# Reading a minibinder interface on NADH-quinone oxidoreductase subunit C

The starting design was a 93-residue minibinder facing NADH-quinone oxidoreductase subunit C from Myxococcota, possibly just one domain of that protein.

Target: MAERLLDLLLAELPDAVVEVGSYLGDEIALVHRDRVRDVLTLLRDHESSKMDMLVDLTVVDYLGQSPRFEVVYHLRSTTFGHRLRVKAGVPEDDPTIASVADLWKSANWSEREAWDLYGVRFEGHPDLRRILMYGAFEGHPLRKDYPQNARQPLVRRPDAPPTDELTTRLRLHSHDRRVE

Starting binder: RRIKSVEFLVFDDRDEEPKIFHANEEEFPSSLSSIISSIISSTPDATSVEIHPKLIKLSENEDLLRINLFLIDKNGKIIREVAIAARIVYEPN

The binder's strands lay across a target strand (M53, V55, D56), a helical surface (K105, W109, E113, L117) and a loop (I131, L132, M133), mixing hydrophobic packing with salt bridges and hydrogen bonds. All structures and outcomes here were computed rather than measured. Each variant made swaps in the binder and was compared with the current lead, the best design up to that point.

## 1. E81A

Swapping E81 for alanine in strand 5 reduced predicted binding. The glutamate had hydrogen-bonded to target S106 and rested against W109. Alanine kept neither contact, probably being too short, and binder D13 also lost its salt bridge to target K105.

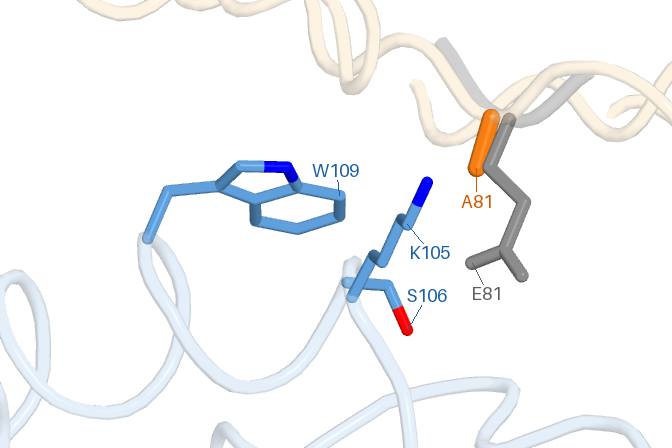
E81A beside target K105, S106 and W109, with the old side chain gray, the new one orange and target residues blue. Throughout, dashed lines are the polar contacts of just the one model drawn; the text counts only contacts that most of the models share.

## 2. F21R

With F21R in strand 2, the modelled interaction got weaker. Phenylalanine had packed against target L166, whereas arginine found no lasting partner and the binder shifted. A charged group was probably a poor substitute beside leucine.

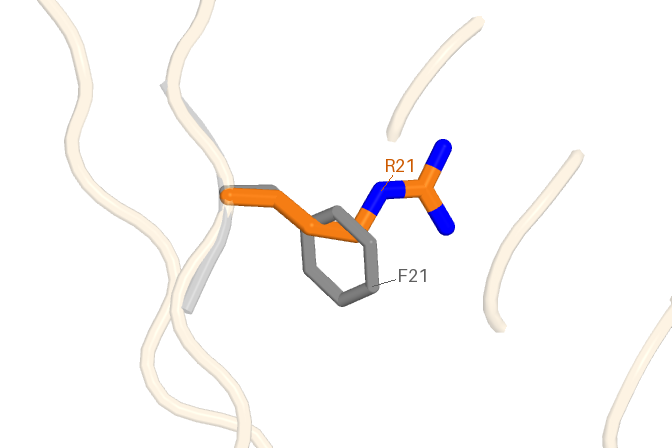
F21R, with the old binder laid onto the new pose and no target residue near enough to draw.

## 3. F11S, E60Q, R66Y

Together, F11S (strand 1), E60Q (a loop) and R66Y (strand 4) were predicted to impair binding severely. Serine still touched target W109 but lost the phenylalanine's contact with I131. Tyrosine lay against target E113 without the arginine's salt bridge, and position 60 had no steady contact either way. Either loss could have mattered.

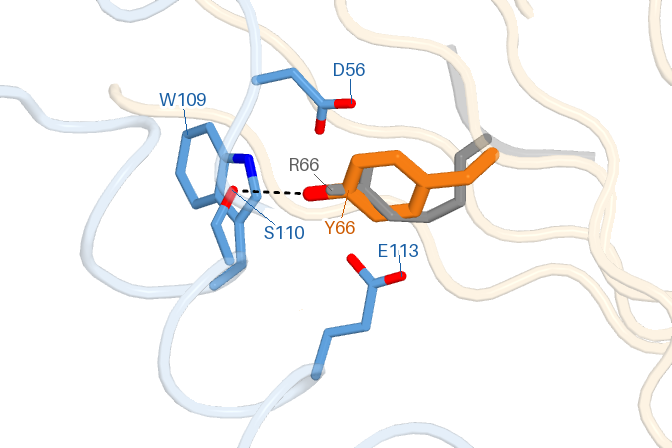
R66Y with target D56, W109, S110 and E113.

## 4. I20K, E27M, F70L

Predicted binding fell sharply with I20K (strand 2), E27M (helix 1) and F70L (strand 4). Binder I20 had touched target A160, and F70 had covered target M53 and V55, while E27 had no regular partner. The variant could not be placed reliably, so its contacts offered no explanation.

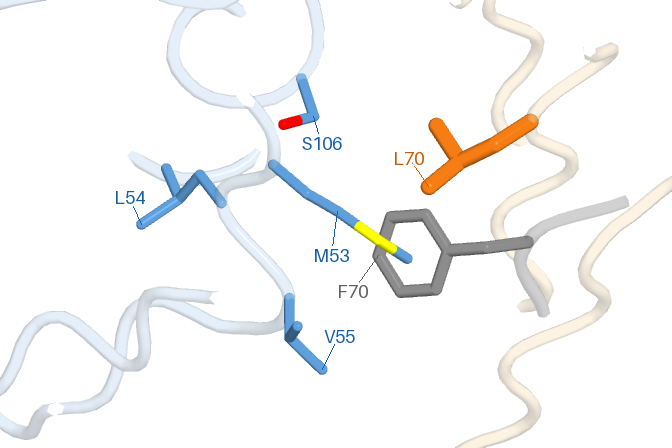
F70L with target M53, L54, V55 and S106.

## 5. L58V

L58V, in strand 3, was predicted to diminish binding. Leucine had nestled against target L117 and M133; in the shifted pose, valine only grazed P141 and L142. This patch appeared to need reach as well as hydrophobicity.

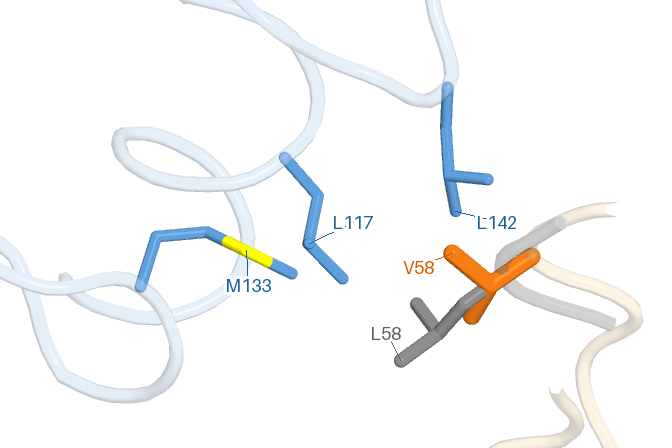
L58V with target L117, M133 and L142.

## 6. L9Q

The strand 1 swap L9Q made the modelled interaction much weaker. Leucine had only brushed target I131 and R157, while glutamine hydrogen-bonded to the I131 backbone. The binder moved, but the contacts did not explain so large a loss.

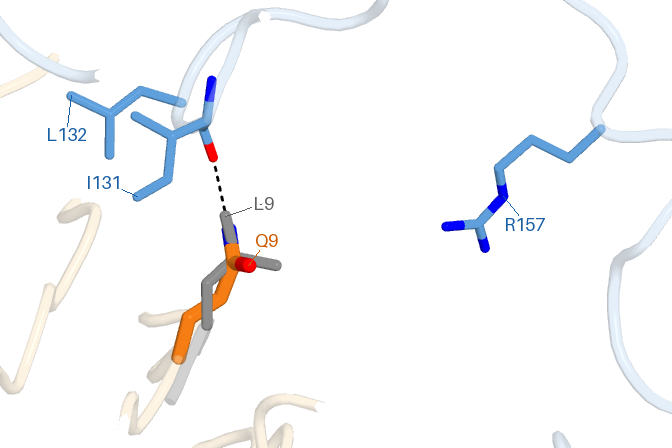
L9Q with target I131, L132 and R157.

## 7. A83K

Predicted binding was reduced by A83K in strand 5. Lysine kept the alanine's contact with target W109 and added a salt bridge to E113. However, binder K54 lost its own bridge to E113 and its packing against target D56, so the newcomer may have competed with an existing partner.

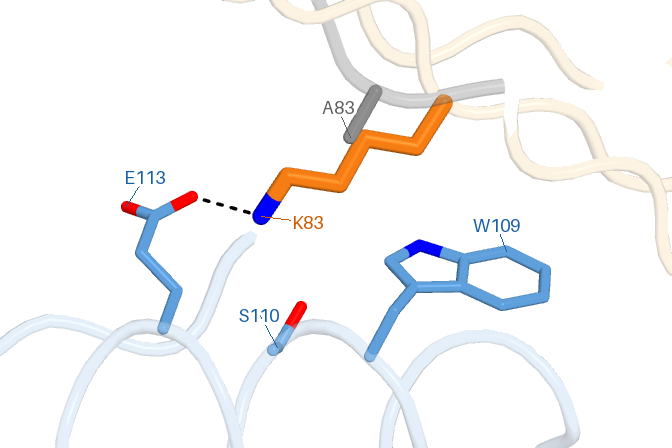
A83K with target W109, S110 and E113.

## 8. S48K

S48K, in strand 3, was predicted to improve binding. Serine had made no steady contact, and lysine sat near target R76, a normally unfavorable meeting of positive charges. The pose shifted, but the contacts left the gain unexplained. This variant became the current lead.

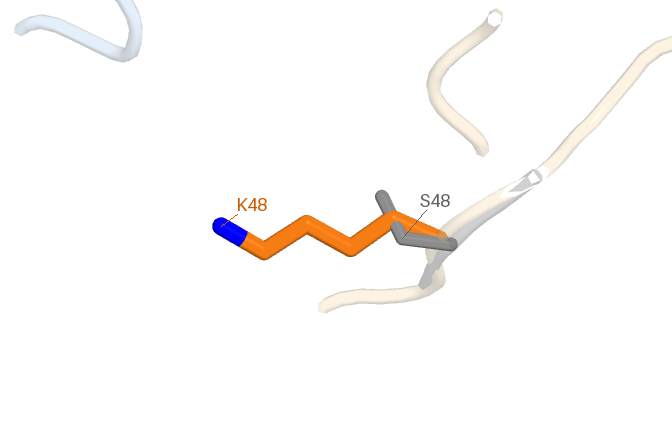
S48K, with the old binder laid onto the new pose and no target residue near enough to draw.

## 9. F11Y, S59E, N68D

Combining F11Y (strand 1), S59E (strand 3) and N68D (strand 4) greatly reduced predicted binding, and no dependable pose emerged. Binder F11 had packed against target W109 and I131, S59 had lacked a steady partner, and N68 had hydrogen-bonded to the target's V55 backbone. Aspartate lacks asparagine's hydrogen-bond donor, a possible liability, but no swap was isolated.

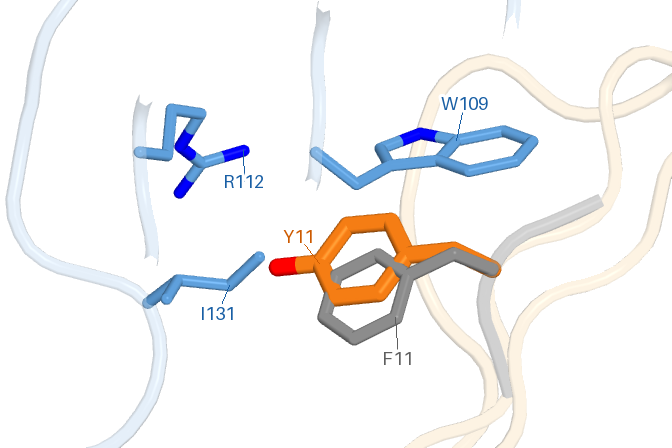
F11Y with target W109, R112 and I131, the variant laid onto the earlier design's pose.

## 10. A85Y

The modelled interaction got stronger with A85Y in strand 5. Alanine had scarcely reached target L132, whereas tyrosine packed against E113, I131 and L132 and hydrogen-bonded to E113. A ring with a polar tip plausibly suited this mixed surface. Meanwhile, binder R66 gained a salt bridge to target D56, and binder K54 lost its bridge to E113. The swap was carried forward.

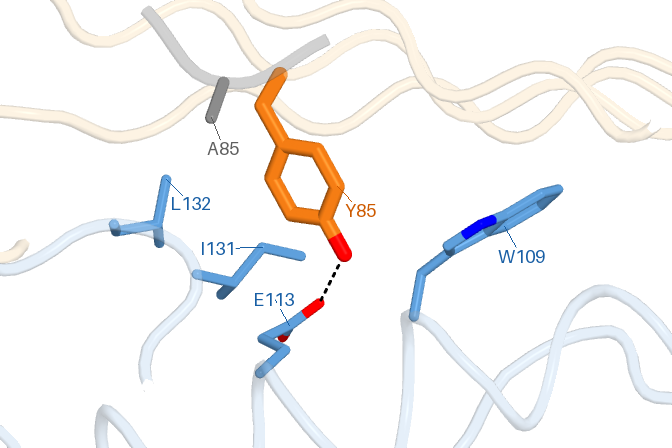
A85Y with target W109, E113, I131 and L132.

## 11. L9K, R66K, A83G

L9K (strand 1), R66K (strand 4) and A83G (strand 5) were jointly predicted to boost binding. K9 replaced a glancing contact with a hydrogen bond to the target's I131 backbone. K66 preserved the bridges to target D56 and E113, and packed against E113. G83 largely withdrew from target W109, which binder Y85 now touched.

Glutamine at position 9 had made the same backbone bond and fared poorly, so that bond alone was an unlikely explanation. All three swaps entered the current lead, with none individually credited.

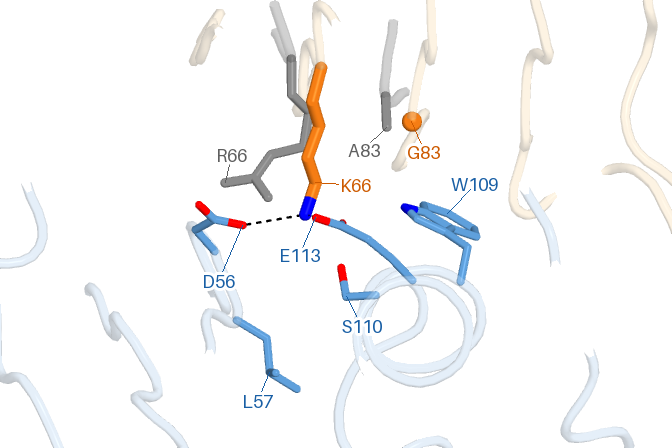
R66K and A83G with target D56, W109, S110 and E113.

## 12. E50F, K57D, R87I

Predicted binding was essentially unchanged by E50F and K57D (strand 3) with R87I (strand 5). F50 gave up a salt bridge to target R76 but packed against M53, V55 and R76. I87 traded a bond to the target's L132 backbone and contact with M133 for packing against L132 and V155. Position 57 still only skimmed target L142. Gains and losses may have cancelled, and the current lead stayed.

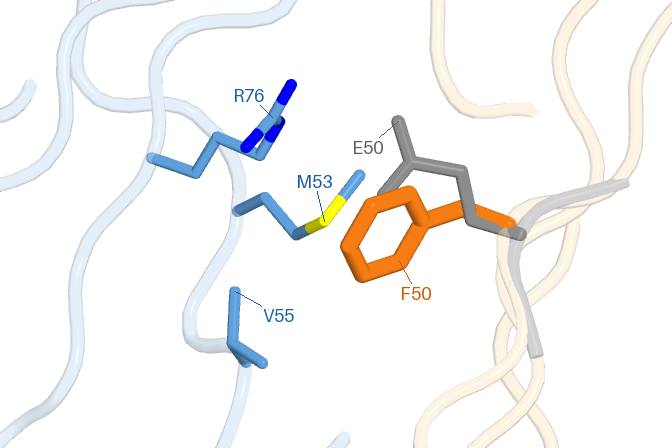
E50F with target M53, V55 and R76, the old binder laid onto the new pose.

## 13. E81N

E81N, in strand 5, left the modelled interaction about as strong and was not kept. Asparagine lost the bonds to target S106 but, unlike alanine earlier, still lay against K105 and W109. That packing may have sufficed, perhaps helped by new hydrogen bonds from binder K66 and N68 to target S110 and W109, respectively.

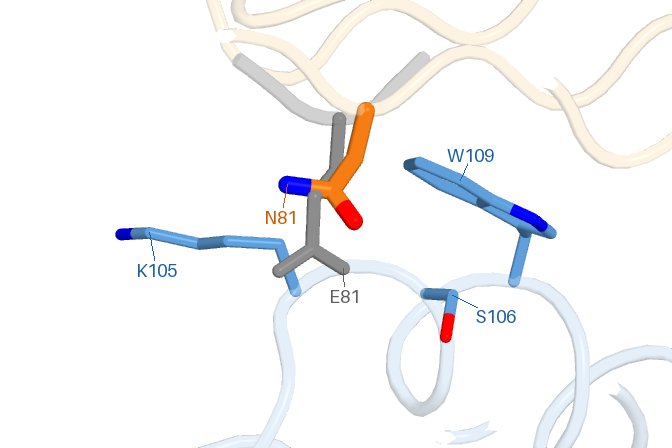
E81N with target K105, S106 and W109.

## 14. F70L

On its own, F70L in strand 4 was predicted to diminish binding greatly. Phenylalanine had spanned target M53 and V55; leucine reached only M53, and the pose shifted. The broad ring seemed necessary to cover both, so this swap may also have hurt variant 4.

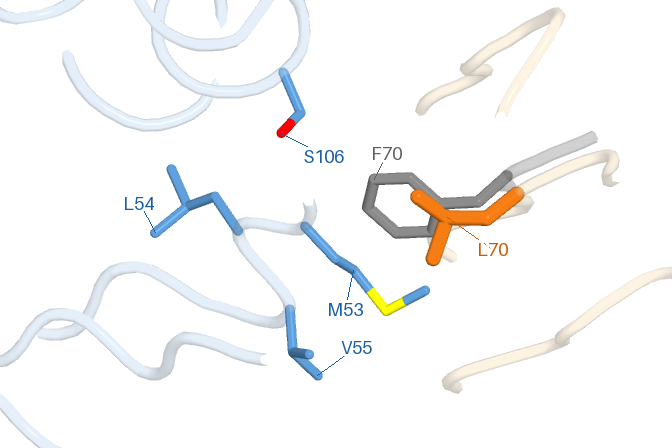
F70L with target M53, L54, V55 and S106.

## 15. L58K, E81L, R87Y

With L58K (strand 3), E81L and R87Y (both strand 5), the modelled interaction became far weaker. K58 left target L117 and M133, L81 kept its packing but lost the bonds to target S106, and Y87 abandoned target L132 and M133, barely reaching R157. The loss at position 58 echoed L58V, though blame could not be divided.

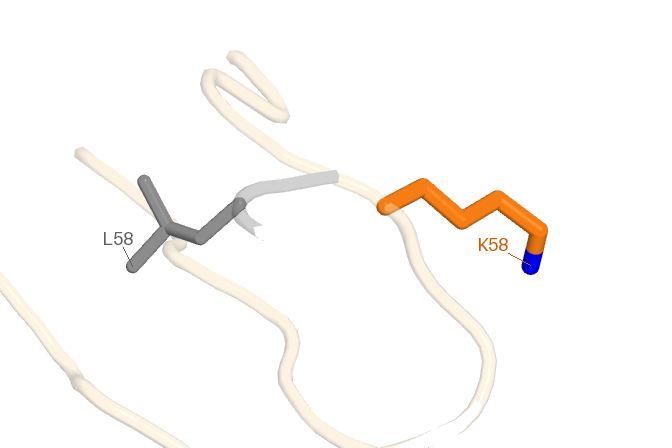
L58K, with the old binder laid onto the new pose and no target residue near enough to draw.

## 16. I56A

I56A, in strand 3, made little difference to predicted binding and was not adopted. Isoleucine had only brushed target E113 and L142, so there was probably little to lose when alanine made no steady contact. Binder K54 also regained its bridge to target E113.

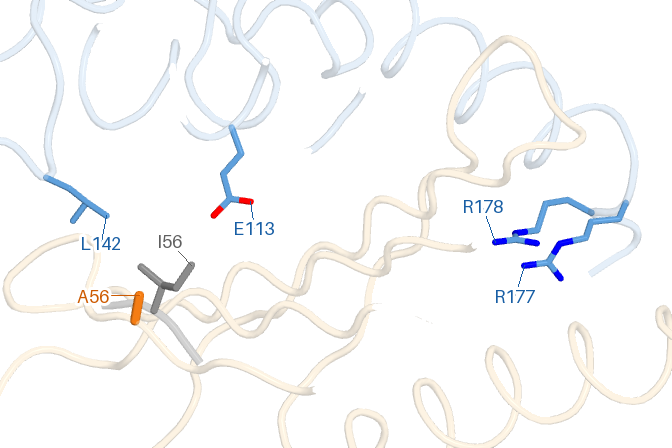
I56A with target E113, L142, R177 and R178.

## What the target wants

The best design was variant 11, carrying L9K, S48K, R66K, A83G and A85Y. Its interface was modelled with confidence, and its predicted binding was much stronger than the starting design's.

Final binder: RRIKSVEFKVFDDRDEEPKIFHANEEEFPSSLSSIISSIISSTPDATKVEIHPKLIKLSENEDLLKINLFLIDKNGKIIREVGIYARIVYEPN

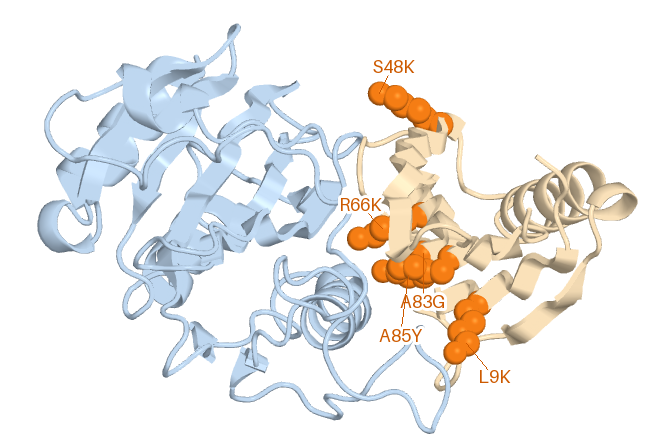
The final complex, with the target pale blue, the binder pale orange and side chains that differ from the start as orange spheres.

The predictions favor hydrophobic side chains large enough to span their patches: binder F70 over target M53 and V55, and binder L58 against target L117 and M133. They also favor tyrosine at binder position 85, joining target E113 to the I131 and L132 loop. Binder position 81 needs enough length to reach target K105 and W109, and either glutamate or asparagine served.

On less direct evidence, from combined swaps, the predictions favor keeping binder F11 against target W109 and I131, binder N68 at the target's V55 backbone, and a positive charge at binder position 66 facing target D56 and E113. Lysine at binder position 48 helped for unclear reasons, while position 56 tolerated trimming.

The changes to avoid are shrinking binder positions 58 or 70, and introducing alanine at 81, arginine at 21, lysine at 83 or glutamine at 9. The last two showed that a new salt bridge or hydrogen bond did not guarantee stronger predicted binding.